# Designing a minibinder for a thiamine phosphate synthase/TenI domain-containing protein

Target, from Candidatus Pelagibacteraceae: MTFKKIYFFISRTNEINLDYVKKTGAILILRNLKETNIKKLKRFARNCKRNKITFFVANNLKLLFLLKTNNLYISAWNKQYYKHIQNFNNNIKIIGSAHNANEIREKIRQGCSQIFISRIFKTNYKFKKSFLGSIKFNLLTKNFKSRYVALGGINYRNFNQIKNLNIIGCALSLDKKKAGNYLPAFFKKTY

Starting binder: MMSLSEILKKAKKEGTLDDFIAQLLDIYEVMKELKDSKFPYITREEIVEFLKDNPDLQKKFNKQ

Modelled complex:
């Protein structure tokens, strides 16, 4: 199985190198944004569109509409039913994350066409220890027909473990230290 | 594409009425901010007419 898509979760728009994002073909997910000035956010959205960069807006329909995108992301904690908006505009695409079977069912009910399964590998954030591993990931994705993205703790050492999973891509959080200037070398080998 | 009345019936049947109203309110507020009477596949006038036909919903919508 070949990775076709890379997703970056970003919370800062003023430090993102869009030329590098464009070159890699990565998809952006704007979640927990630090910037609240709508003029700056609209400028960022226009720059993404001019560079043919796809972006999703998380959990905020007003912002989605103001930035003139059809791409909505819903977090695992967000249980709001969003399929009504697709009845107004069938170009609306909804994606979201899930940690277990119940949350997968909920994201399908909410209209998600792609589901980010988190957390596939161990992360060091605040001593969080729970993760799925490839075996539990396979069991979850086998029981529900959907398009899956692997999320959580992906790095050079474990990247080869996800190549054989039922996924369309993988997702990374991109912060100030990795502000899109430097894609990790292990992703360059897979493209 | 479903009409607003068809969506209302479905939302009541499925127990998603509050989410439907919240989404409709979000659309209407964006129309006001952009001074745009048109939103993809629905207009401000269509929302107003729909609320006239559903007075119980109008109170929720007007409290924004």
């Amino acid at each position: 199985m070949t990775f076709k898509k890379i997703y970056f979760f970003i919370s800062r728009t003023n430090e993102i190198n869009l030329d590098y994002v464009k070159k890699t073909g990565a998809i952006l997910i704007l979640r927990n944004l630090k910037e609240t000035n709508i003029k700056k956010l609209k400028r960022f959205a226009r720059n993404c569109k001019r560079n043919k960069i796809t972006f999703f807006v998380a959990n905020n329909l007003k912002l989605l509409f103001l930035l003139k995108t059809n791409n909505l992301y819903i977090s695992a904690w967000n249980k709001q039913y969003y399929k009504h908006i697709q009845n107004f505009n069938n170009n609306i695409k909804i994606i979201g994350s899930a940690h277990n079977a119940n949350e997968i069912r909920e994201k399908i009910r909410q209209g998600c066409s792609q589901i980010f399964i988190s957390r596939i590998f161990k992360t060091n954030y605040k001593f969080k220890k729970s993760f799925l591993g490839s075996i539990k990931f396979n069991l979850l994705t086998k029981n529900f027909k959907s398009r899956y993205v692997a999320l959580g703790g992906i790095n050079y050492r474990n990247f080869n473990q996800i190549k054989n999973l039922n996924i369309i891509g993988c997702a990374l959080s991109l912060d100030k230290k990795k502000a899109g200037n430097y894609l990790p070398a292990f992703f360059k080998k897979t493209y | 594409m479903m009409s607003l009345s068809e969506i209302l019936k479905k939302a009541k049947k499925e127990g998603t009425l509050d989410d439907f109203i919240a989404q409709l309110l979000d659309i209407y507020e964006v129309m006001k901010e952009l001074k745009d009477s048109k939103f993809p596949y629905i207009t401000r006038e269509e929302i107003v007419e729909f609320l006239k036909d559903n007075p119980d919903l109008q109170k929720k919508f007007n409290k924004q």

All structures and outcomes here are computer predictions, not measurements.

## M to F at position 2, D to E at 26, I to L at 42

Q: In the starting binder, our first reference, M2 touches target N87, D26 meets target L61 and K62, and I42 meets target F88. How would you characterise predicted binding after these substitutions?

A: Impaired. L42 keeps F88, but F2 only grazes N87 and E26 loses K62. Either loss could contribute.

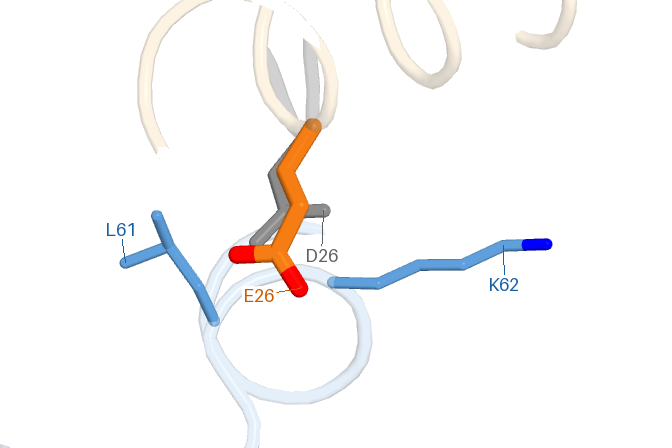
D to E at 26 beside L61 and K62, with the old side chain gray, the new orange and target residues blue. Here and below, any dashes link polar atoms that lie close in one sampled model; only those that persist from model to model count as bonds in the text.

## I to Y at position 7, D to E at 19

Q: Binder I7 rests against target H84, N87 and F88. Binder D19 touches target Q80 and Y81, hydrogen-bonding to Y81's backbone. Would these substitutions hurt binding?

A: Yes, they are predicted to hurt badly. No reliable pose emerges, so crowding by tyrosine or overreach by glutamate remain guesses.

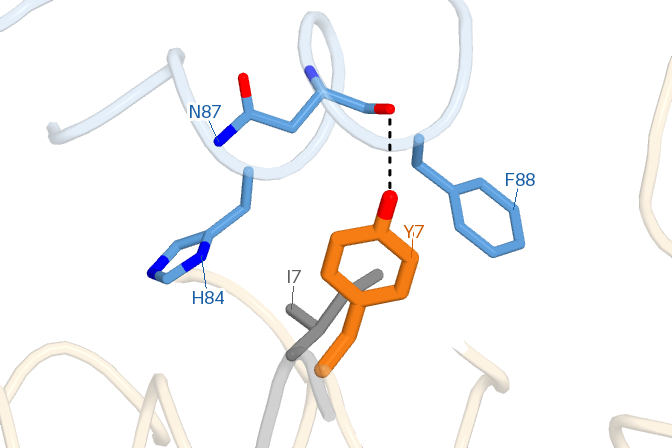
I to Y at 7 with target H84, N87 and F88.

## A to G at position 11, D to Q at 19, V to F at 30

Q: Binder A11 grazes target H84, D19 bonds to target Y81, and V30 nestles against target K62, F65 and L66. Is this design stickier?

A: No, it is predicted to be less sticky, and its placement is uncertain. Glycine may loosen the first helix, or phenylalanine may not fit.

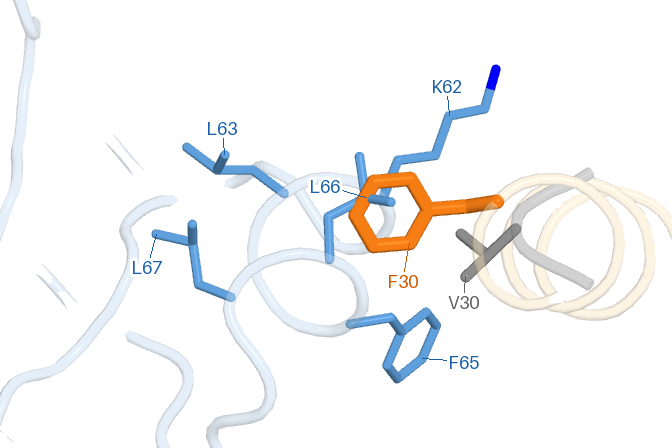
V to F at 30, overlaid on the earlier pose, near target K62, F65 and L66.

## L to F at position 4, I to H at 7, F to Y at 20

Q: Binder L4, I7 and F20 all touch target F88, and the last two also meet target H84. What is the predicted outcome?

A: Impaired binding, with no dependable pose. Added bulk and polarity may disturb the greasy cluster around F88.

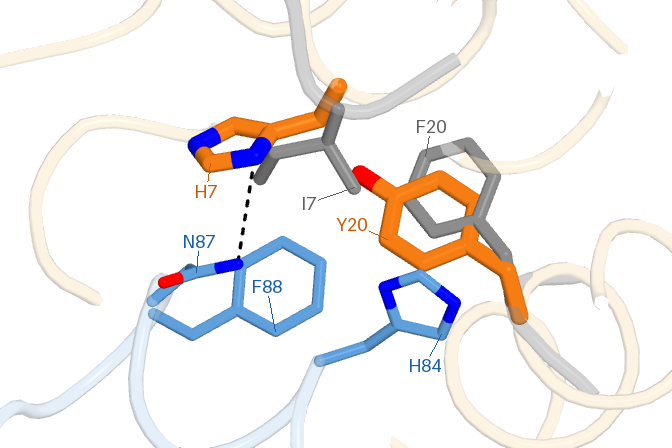
I to H at 7 and F to Y at 20 with target H84, N87 and F88.

## Q to I at position 23

Q: Binder Q23, in the second helix, touches target L61, Y82 and I85 and hydrogen-bonds to Y81's backbone. Would isoleucine hurt?

A: No, it should help, the prediction says, and this becomes the reference. I23 gives up the hydrogen bond but keeps the packing and adds H84 and F88. A nonpolar side chain probably suits this largely hydrophobic patch better than an amide.

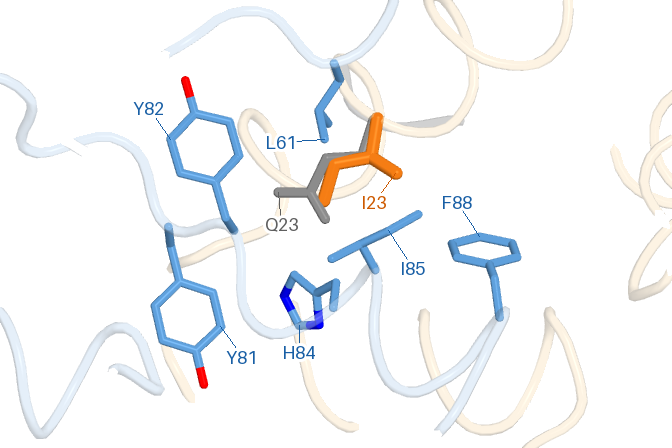
Q to I at 23 among target L61, Y81, Y82, H84, I85 and F88.

## I to T at position 7, A to K at 22, L to T at 34

Q: Binder I7 lies against target H84, N87 and F88, A22 grazes target Q80, and L34 touches target L66. Do these substitutions make the binder stickier?

A: Yes, it is predicted to be stickier, and all three carry forward. T7 keeps H84 and hydrogen-bonds to N87, K22 reaches Q80, and T34 only brushes L66. Binder A11 settles against H84, and binder I27 gains target I85. Threonine's hydroxyl plausibly suits N87's polar surroundings, though no substitution can claim sole credit.

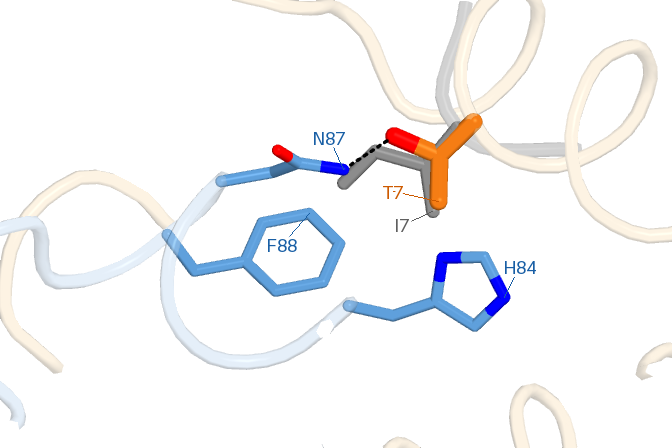
I to T at 7 with target H84, N87 and F88.

## F to M at position 20, D to R at 26

Q: Binder F20 sits against target H84 and F88, and D26 against target K62. How does predicted binding respond?

A: It is severely impaired, with no trustworthy pose. Methionine lacks a ring to pack against these aromatic neighbours, and arginine may repel K62. Either could be responsible.

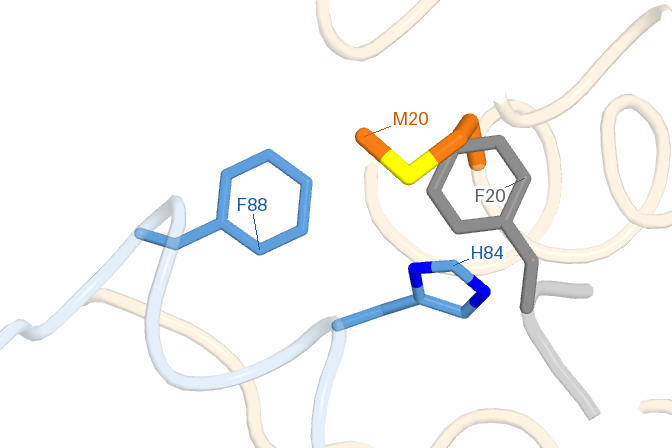
F to M at 20, overlaid on the earlier pose, with target H84 and F88.

## M to K at position 2

Q: Binder M2, in the opening loop, touches target N87. Would lysine hurt?

A: No, the prediction shows no real effect, and the reference stays. K2 finds no lasting partner, suggesting that methionine's contact adds little.

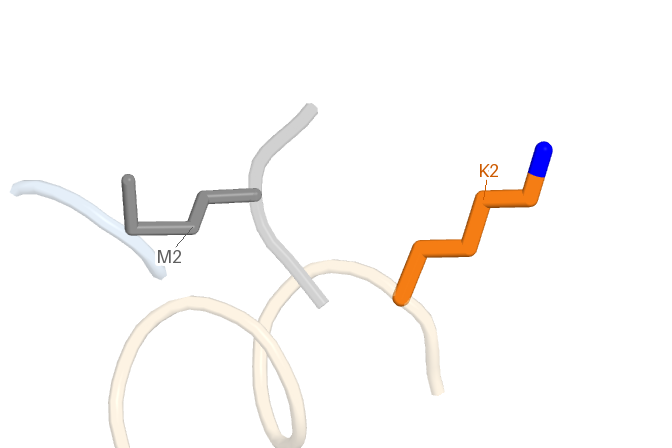
M to K at 2, the old binder overlaid on the new pose, with no target residue close enough to draw.

## K to R at position 22, D to E at 26

Q: Binder K22 touches target Q80, and D26 touches target K62. With both charges preserved, is the binder stickier?

A: No, less sticky in the prediction. R22 scarcely reaches Q80, and E26 trades K62 for L61. Binder E33 gains a salt bridge to K62, but binder I27 loses I85. Both designs with E26 lose its K62 contact, hinting that length matters alongside charge.

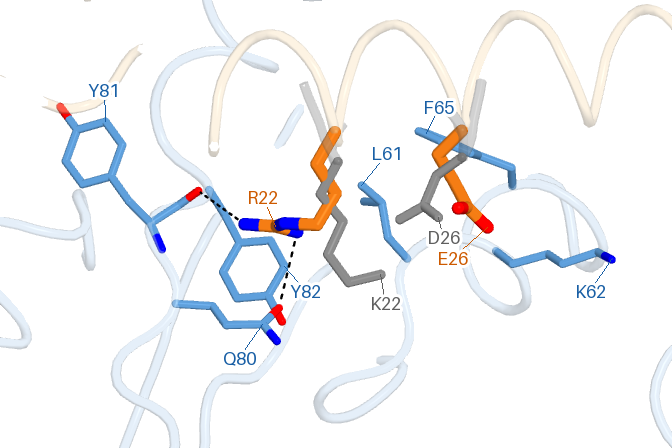
K to R at 22 and D to E at 26 near target L61, K62 and Q80.

## M to K at position 2, K to E at 10

Q: Binder M2 touches target N87, while K10, in the first helix, has no regular target partner. How would you characterise the outcome?

A: Improved predicted binding, giving a new reference. E10 hydrogen-bonds to N87, K2 touches N87 and bonds to it backbone to backbone, and binder M1 gains target N90. Since K2 alone changed little, E10 probably makes the difference, by itself or together with K2.

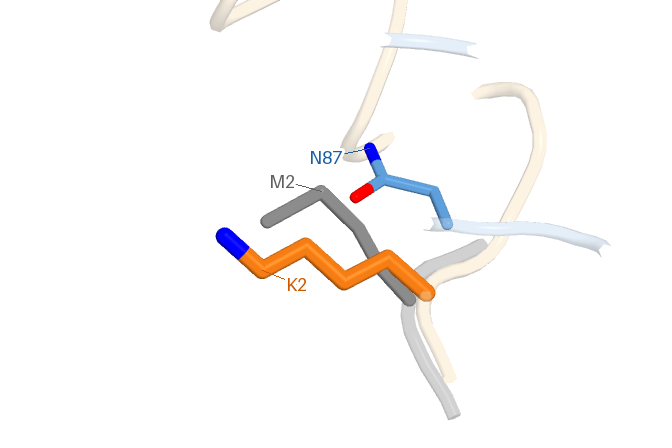
M to K at 2 beside target N87.

## K to D at position 2, F to Q at 20, E to A at 29

Q: Binder K2 bonds to target N87, F20 meets target H84 and F88, and E29 forms a salt bridge with target K62. Would these substitutions hurt?

A: Yes, the predicted harm is large, and the binder docks differently. D2 loses contact, Q20 moves to target K68 and F65's backbone, and A29 grazes N87. Losing both ring and salt bridge may unseat the original pose.

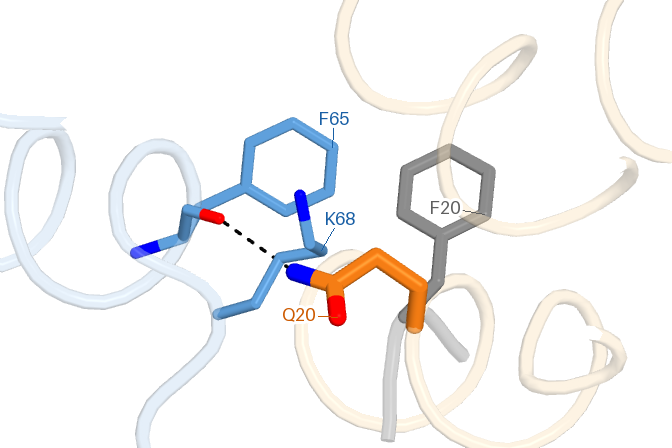
F to Q at 20, the old binder overlaid on the new pose, with target F65 and K68.

## M to F at position 1, I to V at 42

Q: Binder M1 lies along target N87 through N90, and I42 touches target F88. Is this design stickier?

A: No, it is predicted to be about equally sticky and is not kept. F1 retains F88, N89 and N90, while the shorter V42 loses F88. These loop positions may be tolerant, or the effects may cancel.

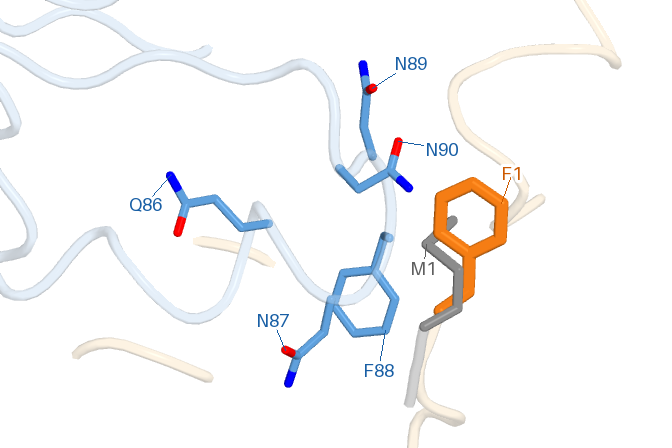
M to F at 1 beside target Q86 through N90.

## D to E at position 36, D to N at 53

Q: Neither binder D36, in a loop, nor D53, in the third helix, regularly touches the target. What happens to predicted binding?

A: It is essentially unchanged, so the reference stays. Binder I27 loses target I85, but both new residues remain off the interface, which may explain the tolerance.

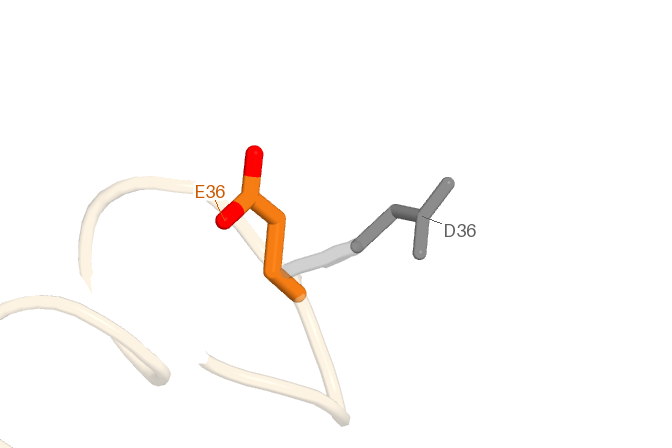
D to E at 36, with no target residue close enough to draw.

## D to E at position 36, N to F at 54

Q: Binder loop residues D36 and N54 have no stable target contacts. Would replacing them hurt?

A: Yes, it is predicted to hurt. Neither replacement engages the target, though binder I23 loses target H84. The previous design tolerated E36, so suspicion falls on F54, but the contacts offer no clear mechanism.

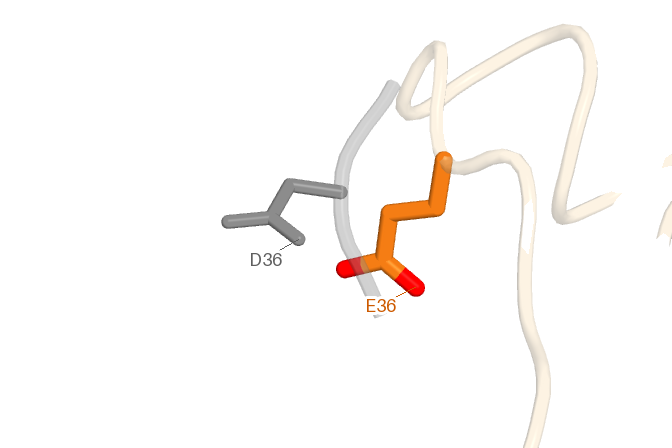
D to E at 36, again with no target residue near enough to show.

## L to I at position 8, I to V at 27

Q: Binder L8 has no persistent target contact, while I27 touches target F65 and I85. Do these substitutions make the binder stickier?

A: No, it is predicted to be less sticky. I8 stays off the target, and V27 keeps F65 but loses I85. Binder D19's bond to Y81 also goes, as do K22's contact with Q80 and I23's with H84. Because an earlier design tolerated losing I27's contact with I85, this wider loosening may matter more.

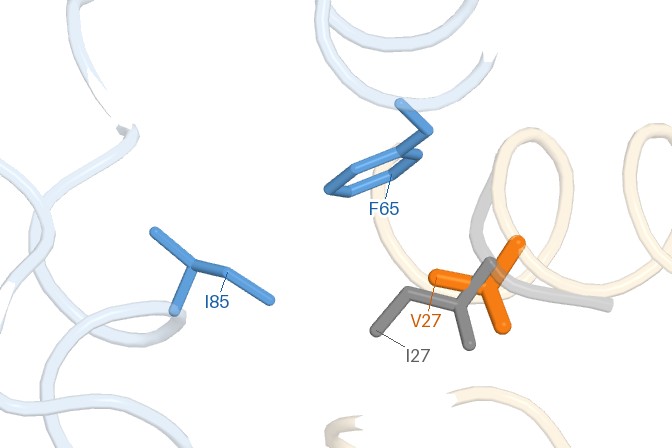
I to V at 27 with target F65 and I85.

## The final design

The best design carries K2, T7, E10, K22, I23 and T34. It is predicted to bind far better than the start, with a confidently modelled interface.

Final binder: MKSLSETLKEAKKEGTLDDFIKILLDIYEVMKETKDSKFPYITREEIVEFLKDNPDLQKKFNKQ

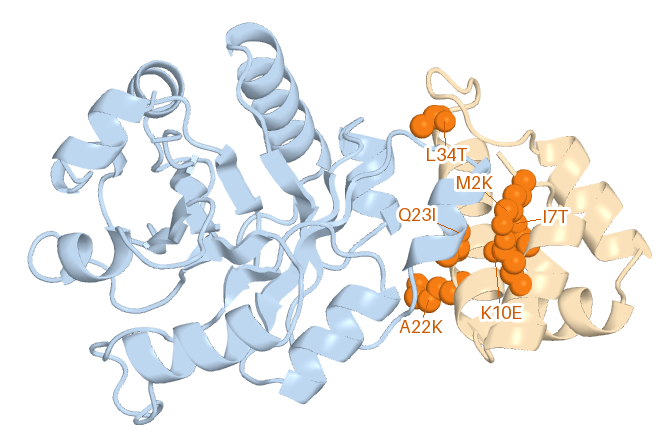
The final complex, target pale blue and binder pale orange, with side chains that differ from the start as orange spheres.

## What this target wants

The predictions favor a nonpolar centre. Binder F20, I23, I27 and V30 cover target L61, F65, L66, Y82, H84, I85 and F88, with binder L4 also on F88. Isoleucine at 23 has the clearest support, since it helps on its own.

Around that centre, they favor polar partners: binder T7 and E10 hydrogen-bonding to target N87, D19 bonding to target Y81's backbone, K22 against target Q80, and acidic D26 and E29 beside target K62.

They disfavor designs with rings at binder positions 7 or 30, replacements for D19, F20 or D26, a shorter side chain at 27, or phenylalanine at 54. Each of these comes with other substitutions, so the individual warnings remain tentative.